The target is a pyrin domain-containing protein from Salmoninae, and the binder is a nanobody. Every conclusion here about structure or binding rests on computer predictions, not on measurements. Numbering runs sequentially along each chain.

Target sequence: MIIVVFHCLDVSRSYNAWIGILRRLLATLEELVTDELKMFQWFLNQNVLEGFSSIPSSRLENADRQDTVDKMVETYGPEGAVKISLEILRKMDQNNLAENLIICP
Starting nanobody, the first baseline: QVQLQESGGGLVQAGGSLRLSCAASGSSISTYPVGWYRQAPGKQRELVAVIVFRFTNYADSVKGRFTISRDNAKNTVYLQMDSLRPEDTAVYYCNAADAYRGGIDYWGQGTQVTVSS

Here is the predicted structure of the unmutated complex.
Amino acid sequence: MIIVVFHCLDVSRSYNAWIGILRRLLATLEELVTDELKMFQWFLNQNVLEGFSSIPSSRLENADRQDTVDKMVETYGPEGAVKISLEILRKMDQNNLAENLIICP
Amino acid sequence: QVQLQESGGGLVQAGGSLRLSCAASGSSISTYPVGWYRQAPGKQRELVAVIVFRFTNYADSVKGRFTISRDNAKNTVYLQMDSLRPEDTAVYYCNAADAYRGGIDYWGQGTQVTVSS
């Protein structure tokens, strides 16, 4: 069961949480090798993820890991970017990375 | 690397409006989370508005009266303050956070807003 902590936060907690989300997303994508990053980006371009519009291939062309986080957050917001990343990582059988993204030590 | 300068403060009558600007120089802040804080005399600094890309949030005390926005072409973030009240009197600061470079953030020097009754 995934507990989404951020959707009921006041302004101070949401700002700090949003900064933390950007950092955790980047750290997660830094664990992907190049072919895995391309697969991750391919899933972002697909129109099959429930509740999420796709990101056009032109916006992801030559995107590095930080660019990819920026595009997700710009498109889905900080909380949406976490949700879609979890879905994609699980479809890629990257369950350890998905678990690490949820858990904030 | 980034320098922030607030402007637009001043003395205004209750019910009036002001627009604050937070102009960035040195590097673009287009991807940075930006917050507006305020600090009244004898009080703790409080966050009143935040923006990350197009996504915004506000403190309850200013919701509906304040609007945060950004103009990436001018490398500037704004705080439109309408229906001002004497309790909005404070020094207003902007903060831009480089989320990816581990705890690096930038503060302006602040701009005074005084709302007379």

Problem: Val52 sits in CDR2 and Ala99 in CDR3. What happens if a mutant carries Val52Arg, which swaps a small greasy side chain for a long charged one, and Ala99Thr?

Solution: The mutant comes out far behind the baseline in the prediction. In the baseline, Val52 packs against the target's Trp18, while Ala99 touches Leu22 and hydrogen-bonds to Arg23 through its backbone. The mutant's modelled placement is too uncertain to read new contacts. Putting a charge where a greasy contact was may be part of the cost. The baseline stays.

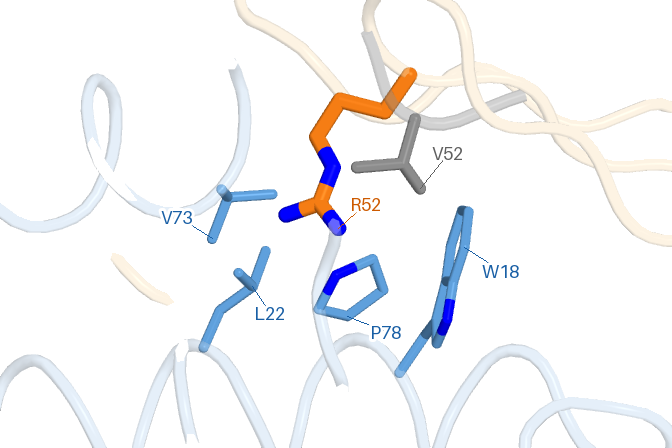
Val52Arg near the target's Trp18, Leu22, Val73 and Pro78, with the old side chain in gray, the new one in orange and the target in blue. Dashes in these pictures mark polar contacts in a single prediction; the description keeps to bonds found in a majority of the models.

Problem: What if position 52 stays greasy but grows slightly, with Val52Leu, while Gly102Asp adds a negative charge in CDR3?

Solution: Predicted affinity increases. Leu52 keeps Trp18 and adds the target's Val73, and neighboring Val50 now reaches Trp18 too. Asp102 forms a salt bridge with the target's Arg23, which Gly102 only grazed. More greasy surface and a pairing of opposite charges plausibly both help, though the two changes are not separated. This mutant becomes the baseline.

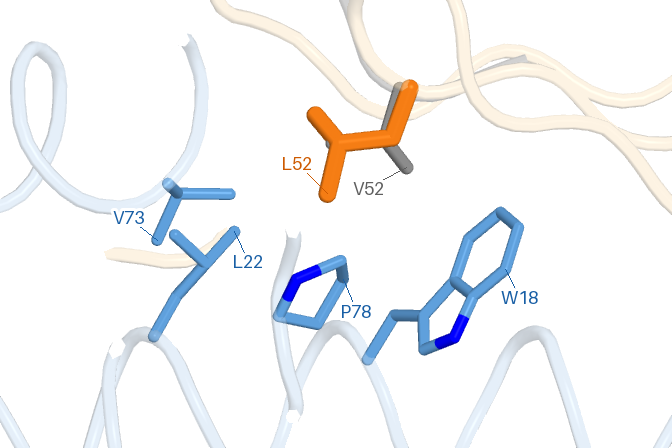
Val52Leu beside target residues Trp18, Leu22, Val73 and Pro78.

Problem: Can CDR3 take a bigger greasy residue at position 99? This mutant combines Ala99Leu with Ala59Lys, at the end of CDR2.

Solution: It is predicted to bind much more weakly. Leu99 keeps Leu22 and the backbone hydrogen bond to Arg23 but loses the target's Ile19. Next door, Tyr100 loses Leu22 and Val69. Lys59, like Ala59, makes only slight contact with Val11. The larger side chain at 99 may be crowding its neighbor. The baseline is unchanged.

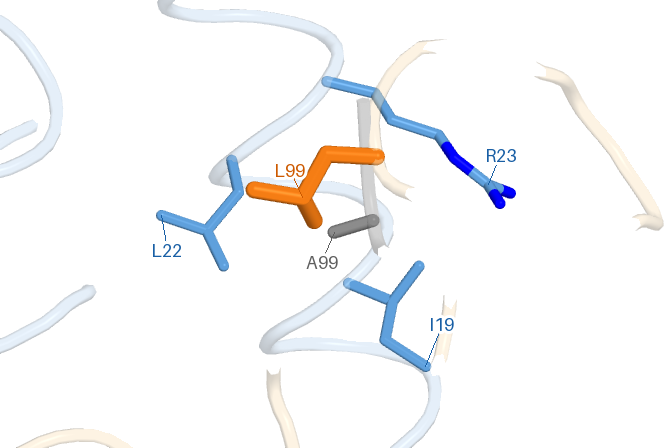
Ala99Leu near target residues Ile19, Leu22 and Arg23.

Problem: How much do the loops depend on their present shapes and side chains? Here Phe53Gly falls in CDR2, with Ala97Gly and Ala99Pro in CDR3.

Solution: The mutant is predicted to destabilize the complex strongly. Phe53 had packed on the target's Asp70, Val73 and Glu74, and Gly53 holds none of them. Gly97 gives up Ile19, as does Pro99, which keeps Leu22 and its backbone bond to Arg23. Glycine has no side chain to replace the lost packing, a likely contributor. The baseline holds.

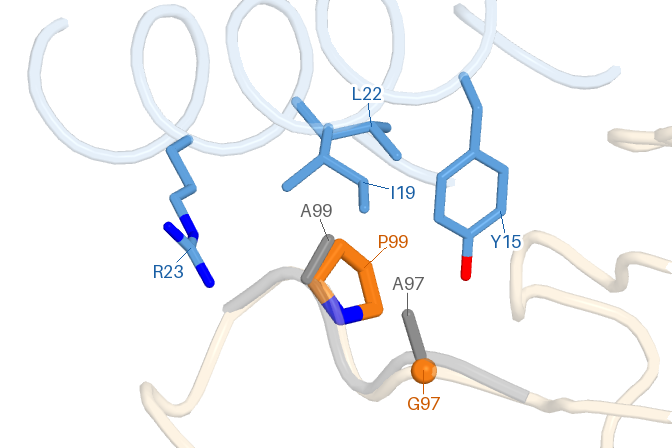
Ala97Gly and Ala99Pro near the target's Tyr15, Ile19, Leu22 and Arg23.

Problem: What if side chains shrink across CDR2, with Phe55Gly and Asn57Ser, alongside Gly103Ser in CDR3?

Solution: Predicted affinity falls sharply, and the nanobody settles in a shifted position. Phe55 had packed on the target's Trp18, Gly77 and Pro78; Gly55 offers only a backbone hydrogen bond to Asp70. Ser57 loses the hydrogen bond to Ser14, and position 103 still only grazes Arg23. Losing the aromatic ring probably matters, but the trial cannot isolate it. The baseline remains.

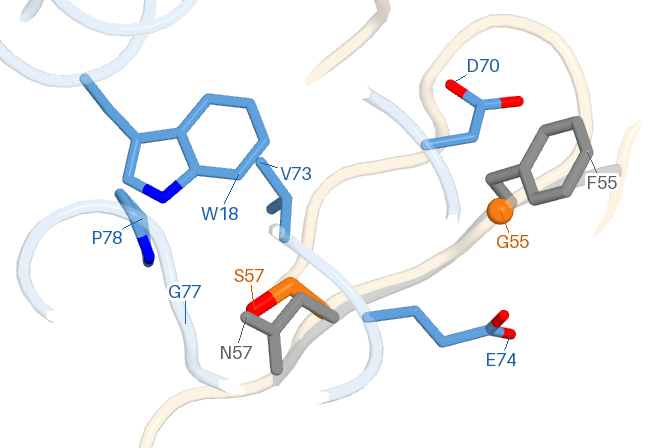
Phe55Gly and Asn57Ser near target residues Trp18, Asp70, Val73, Glu74, Gly77 and Pro78, with the old binder laid onto the new pose.

Problem: Does position 55 need an aromatic ring, or will any greasy side chain do? Phe55Leu is tried with Ala99Pro and Tyr100Asn, both in CDR3.

Solution: The mutant comes out far behind in the prediction, and its modelled pose is too unsure to show what replaces the old contacts. At stake are Phe55's packing on Trp18, Gly77 and Pro78, and Tyr100's broad contact with the target's Leu22, Leu26, Gln66 and Val69, plus its hydrogen bond to Asp70. Two aromatic rings disappear together, so the question about 55 stays open. The baseline is kept.

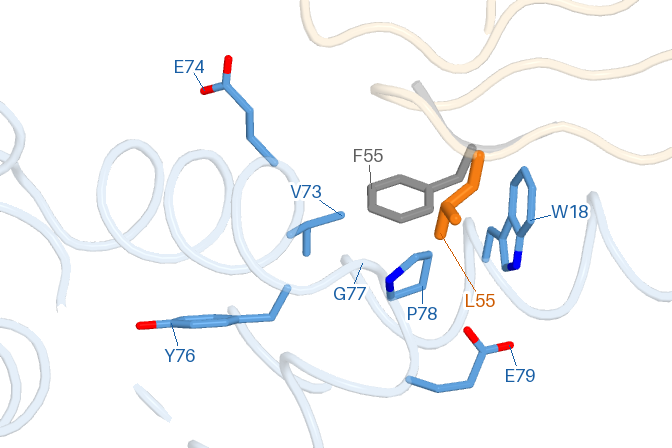
Phe55Leu near target residues including Trp18, Glu74, Gly77 and Pro78, with the mutant laid onto the earlier pose.

Problem: What does altering charge across CDR3 do? The changes are Asn95Asp, Tyr100Asp and Asp102Tyr.

Solution: This mutant is predicted to bind more weakly. Asp95 keeps the hydrogen bond to the target's Tyr15. Asp100, however, only grazes Leu26 and Gln66, and it loses the bond to Asp70, whose like charge is an unsuitable partner. Tyr102 gives up the salt bridge with Arg23. New hydrogen bonds from Gly35 and Asn57 do not make up the difference. The baseline stands.

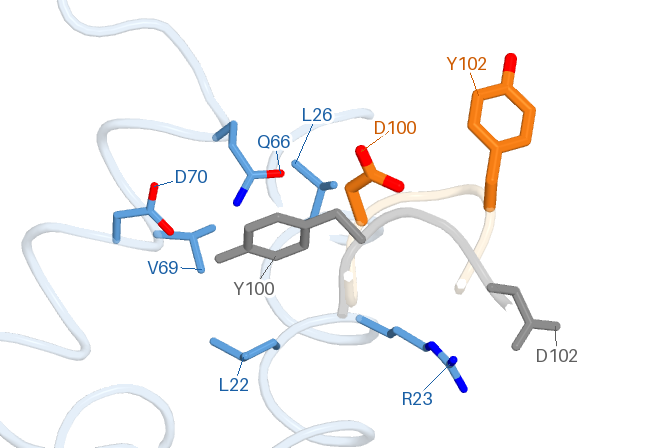
Tyr100Asp and Asp102Tyr near the target's Leu22, Arg23, Leu26, Gln66, Val69 and Asp70.

Problem: Would more polar groups suit the upper interface? Thr31Asn and Pro33Glu change CDR1, and Arg54Asn changes CDR2.

Solution: The complex is predicted to be far less stable, with the nanobody displaced. Asn31 gains a hydrogen bond to the target's Asp70, and Glu33 gains bonds to the backbone of Trp18 and Ile19. But Pro33's contacts with Tyr15 and Leu22 vanish, Asn54 loses Arg54's bonds to the backbone of Glu74 and Thr75, and Leu47 and Val50 let go of Val11. The new polar contacts probably cannot repay the lost packing. The baseline is not replaced.

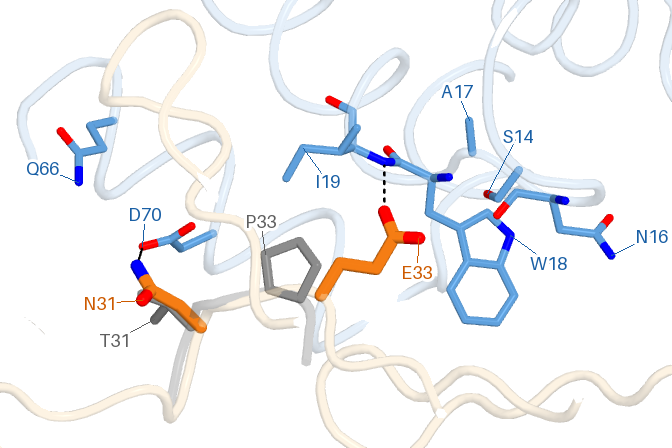
Thr31Asn and Pro33Glu near target residues including Ser14, Trp18, Ile19 and Asp70.

Problem: Can CDR1 gain an aromatic ring while CDR2 gains a charge, through Thr31Tyr and Leu52Asp?

Solution: The mutant lands far behind the baseline in the prediction. Thr31 had packed on the target's Asp70, and Leu52 on Trp18 and Val73; the new pose is too doubtful to say what follows. A small charged group is an unlikely match for the greasy surface that Leu52 covers. The baseline carries on.

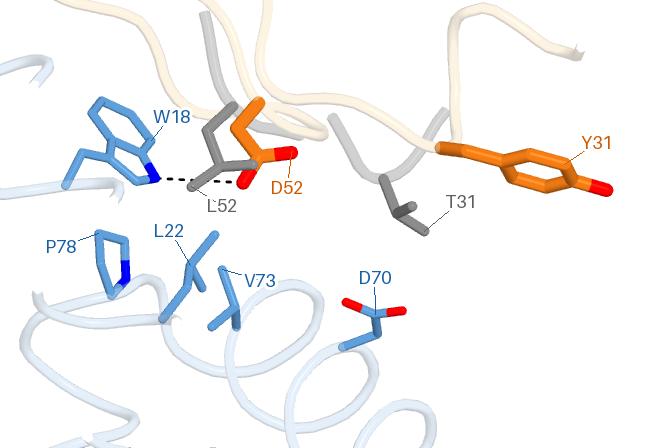
Thr31Tyr and Leu52Asp near target residues Trp18, Leu22, Asp70, Val73 and Pro78.

Problem: Could amides serve at two CDR2 positions, with Phe55Asn replacing a ring and Asn57Gln lengthening a side chain?

Solution: Predicted affinity decreases by a large margin. The baseline's Phe55 packs on the target's Trp18, Gly77 and Pro78, and Asn57 hydrogen-bonds to Ser14. No reliable pose shows whether either contact survives. Asparagine cannot supply an aromatic surface, which may explain part of the loss. The baseline stays in place.

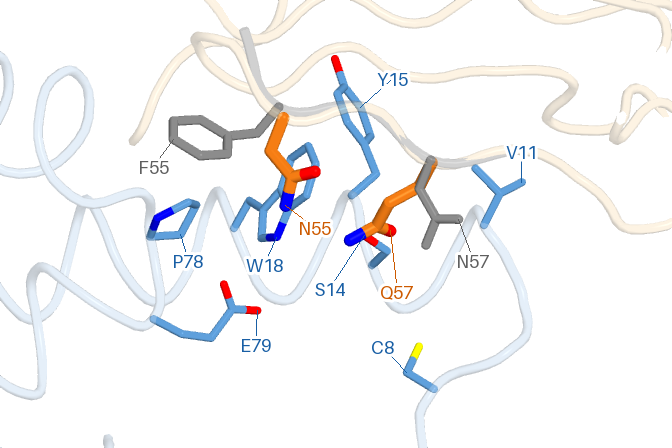
Phe55Asn and Asn57Gln near target residues including Val11, Ser14, Trp18 and Pro78, with the mutant laid onto the earlier pose.

Problem: What if CDR2 becomes more aliphatic, through Phe53Val and Asn57Leu?

Solution: The mutant is predicted to bind far more weakly. Val53 retains the target's Glu74 but not Asp70 or Val73, consistent with its smaller size. Leu57 packs on Ser14 and Trp18 yet cannot make Asn57's hydrogen bond to Ser14. Leu52 also gains Pro78, without rescuing the result. The baseline is retained.

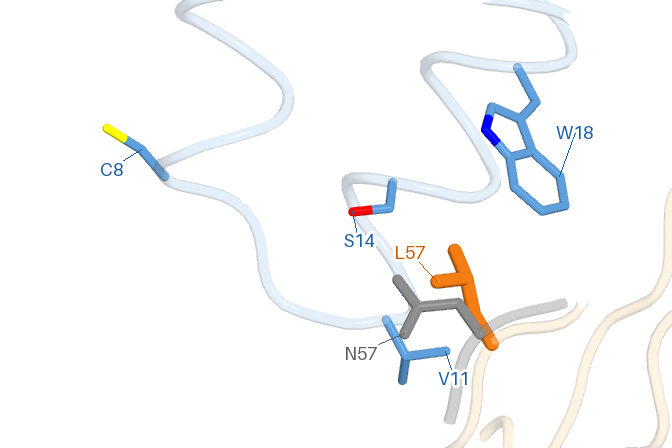
Asn57Leu near the target's Cys8, Val11, Ser14 and Trp18.

Problem: What happens when Arg54Gln removes a charge from CDR2 and Phe55Tyr adds a hydroxyl to an aromatic ring?

Solution: The mutant comes out ahead in the prediction. Gln54 keeps a hydrogen bond to the backbone of the target's Glu74, though not the one to Thr75. Tyr55 retains all of Phe55's packing and adds hydrogen bonds to the backbone of Glu74 and Gly77. The ring with an added polar group is a plausible source of the gain, though Gln54 came with it. Both changes enter the new baseline.

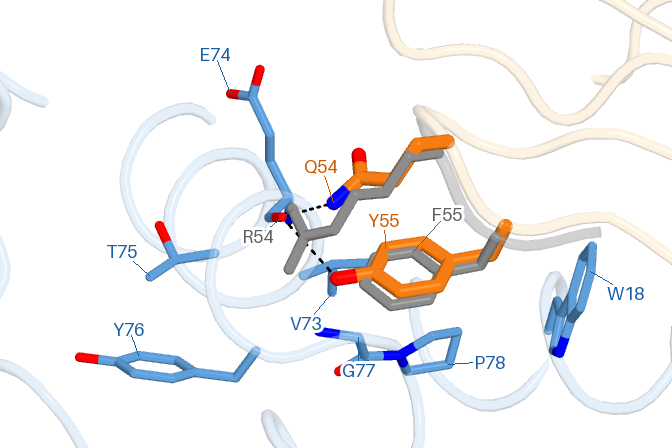
Arg54Gln and Phe55Tyr near target residues Trp18, Val73, Glu74, Thr75, Tyr76, Gly77 and Pro78.

Problem: Does CDR3 need its negative charge? Asp102Asn removes it, and Gly103Asn adds a neighboring amide.

Solution: Predicted affinity is essentially unchanged. Asn102 replaces the salt bridge to the target's Arg23 with a hydrogen bond, while position 103 still barely meets that residue. A polar contact may stand in for the charged one here. With no clear gain, the baseline stays.

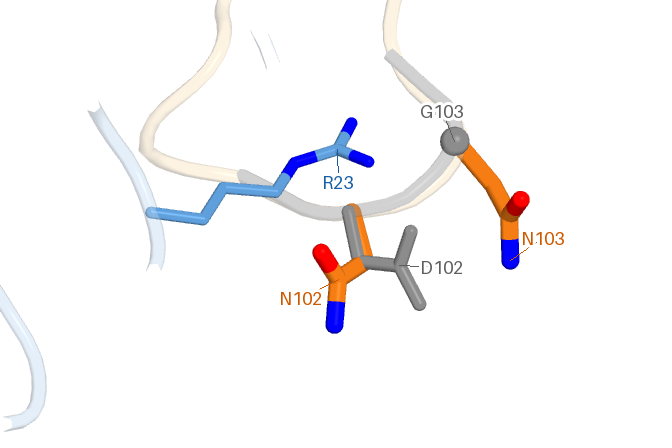
Asp102Asn and Gly103Asn near the target's Arg23.

Problem: How does Ala99Leu fare in this baseline, now paired with Ala59Val instead of a lysine?

Solution: The complex is predicted to be strongly destabilized. Leu99 keeps the target's Leu22 but loses Ile19 and the backbone hydrogen bond to Arg23. Tyr100 again loses Leu22 and Val69, while position 59 still only brushes Val11. That repeated disturbance is consistent with leucine being too large at 99. The baseline is untouched.

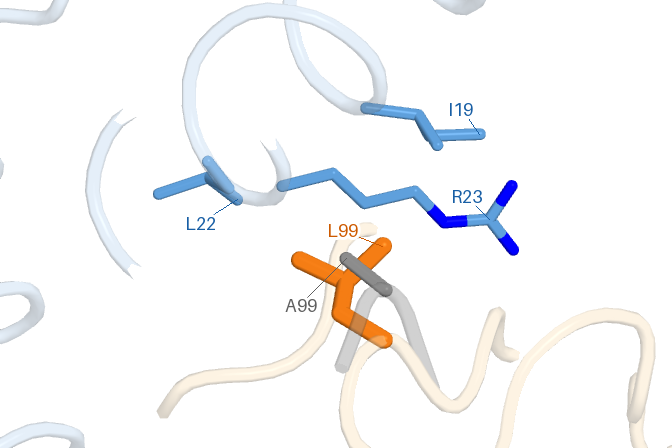
Ala99Leu near target residues Ile19, Leu22 and Arg23.

Problem: Would an extra ring in CDR2 help? Leu52Phe adds one, Tyr55Phe removes a hydroxyl, and Ala97Pro alters CDR3.

Solution: The mutant falls far behind in the prediction. Phe52 keeps the target's Trp18 and Leu22 but trades Val73 for Pro78. Phe55 loses both hydrogen bonds to backbone and shifts its packing toward Val5 and Phe6. Pro97 adds Tyr15 to Ile19, but Pro33 loses its backbone bond to Tyr15. The lost hydroxyl explains the missing Tyr55 bonds, not necessarily the whole decline. The baseline survives.

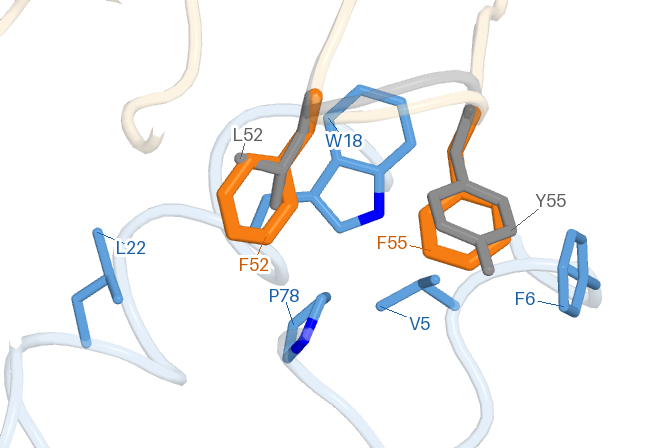
Leu52Phe and Tyr55Phe near the target's Val5, Phe6, Trp18, Leu22 and Pro78, with the old binder laid onto the new pose.

Problem: Can a new charge in CDR1 and a larger ring in CDR3 work together, as Thr31Lys and Tyr100Trp?

Solution: This mutant is predicted to bind more weakly. Lys31 gains a salt bridge with the target's Asp70. Trp100 still packs on Leu22, Leu26, Gln66 and Val69, but loses Tyr100's contact and hydrogen bond with Asp70. Asp102 also loses its salt bridge with Arg23. The missing hydroxyl may count against tryptophan. The baseline is unaltered.

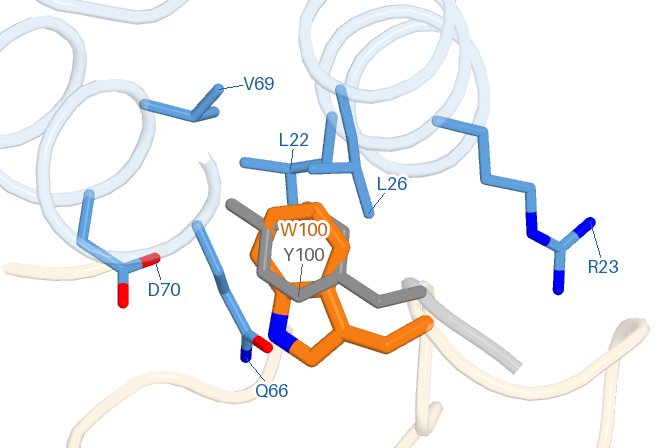
Tyr100Trp near target residues Leu22, Arg23, Leu26, Gln66, Val69 and Asp70.

Problem: How does Leu52Phe behave when Tyr55 is left alone and Tyr58Asn is the other CDR2 change?

Solution: Predicted affinity drops steeply. Phe52 again exchanges the target's Val73 for Pro78. Around it, Phe53 loses Asp70 and Gln54 loses its hydrogen bond to the backbone of Glu74; position 58 barely touches Val11 either way. Phenylalanine's bulk may be disturbing the loop, though Tyr58Asn could contribute. The baseline remains.

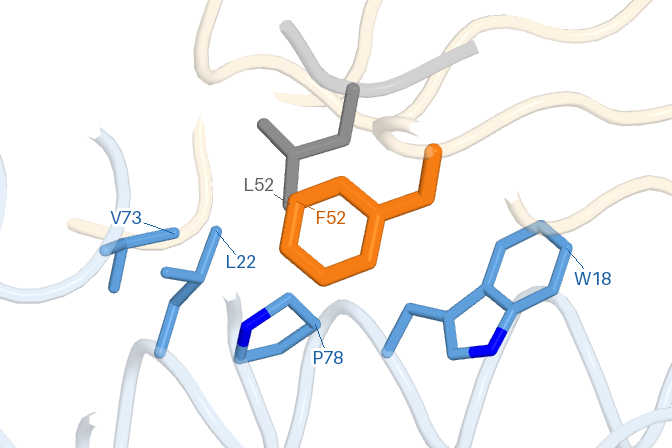
Leu52Phe near the target's Trp18, Leu22, Val73 and Pro78.

Problem: What follows from Val34Tyr in CDR1, Ile51Thr in CDR2 and Asn95Phe in CDR3?

Solution: The mutant is predicted to destabilize the complex by a wide margin. Phe95 packs on the target's Tyr15 but cannot make Asn95's side-chain hydrogen bond to it. Leu47 loses Tyr15, and Tyr55 loses its bond to the backbone of Glu74. Positions 34 and 51 have little direct contact before or after, so the contacts explain the result only partly. The baseline persists.

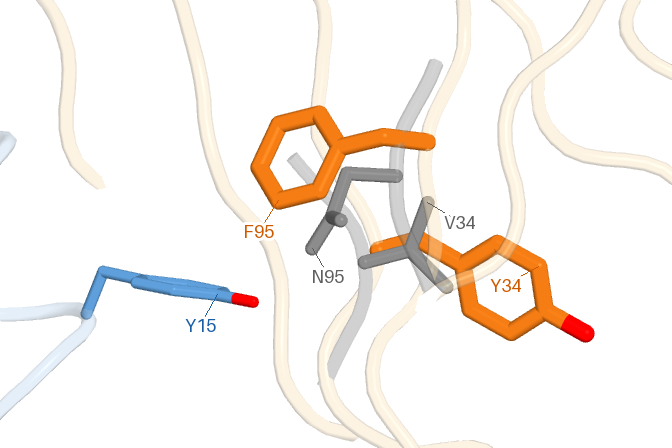
Val34Tyr and Asn95Phe near the target's Tyr15.

Problem: What do three modest CDR3 changes do together: Ala97Val, Arg101Asn and Gly103Ala?

Solution: The mutant is predicted to bind more tightly. Val97 holds the target's Ile19 and adds Tyr15, while Ala103 packs on Arg23. Asn101 only grazes Arg23. Ala99 loses Ile19 and Asp102 loses its salt bridge, so the gain comes despite those losses. Slightly larger greasy side chains may help, but no single change can claim the credit. All three are carried forward.

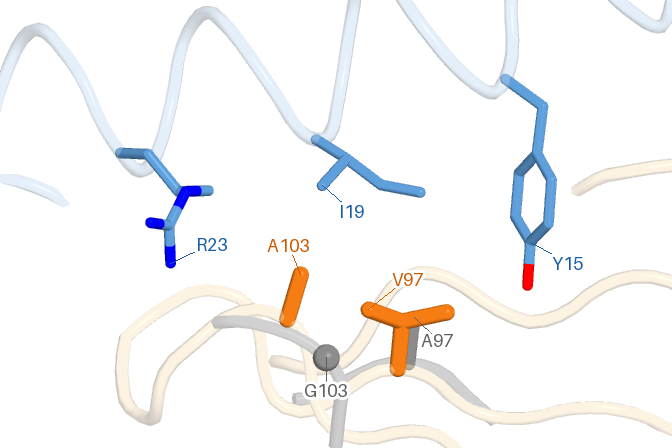
Ala97Val and Gly103Ala near target residues Tyr15, Ile19 and Arg23.

This last mutant is the best design overall, predicted to be far ahead of the starting nanobody.

Final sequence: QVQLQESGGGLVQAGGSLRLSCAASGSSISTYPVGWYRQAPGKQRELVAVILFQYTNYADSVKGRFTISRDNAKNTVYLQMDSLRPEDTAVYYCNAVDAYNDAIDYWGQGTQVTVSS

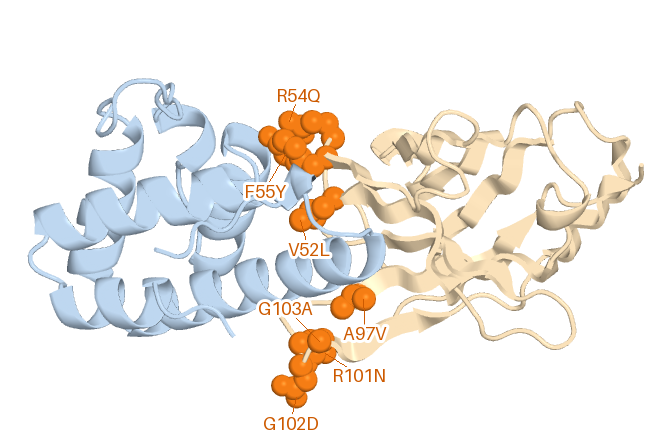
The whole final complex, with the target in pale blue, the binder in pale orange and the side chains that differ from the start as orange spheres.

For this target, the predictions favor a greasy, aromatic core edged with well-placed hydrogen bonds. At binder position 52, a mid-sized aliphatic such as leucine suits Trp18 and Val73; mutants with charged residues or phenylalanine there fall behind. Position 55 favors tyrosine, combining a ring with hydrogen bonds to the target's backbone, and position 53 appears to need phenylalanine's breadth. Tyr100 also looks worth keeping, for its packing and its bond to Asp70.

Small or polar residues matter too. Ala99 is best left alone, Asn57 and Asn95 keep hydrogen bonds to Ser14 and Tyr15, and Pro33 supports the packing beside them. Valine looks favorable at 97, and Gln54 is accepted. Near Arg23, a salt bridge from position 102 seems useful but not essential. Avoid trading buried greasy contacts for charge, or adding bulk at 52 or 99. Most of these changes were tested in combination, so treat each lesson as a predicted tendency, not a proven rule.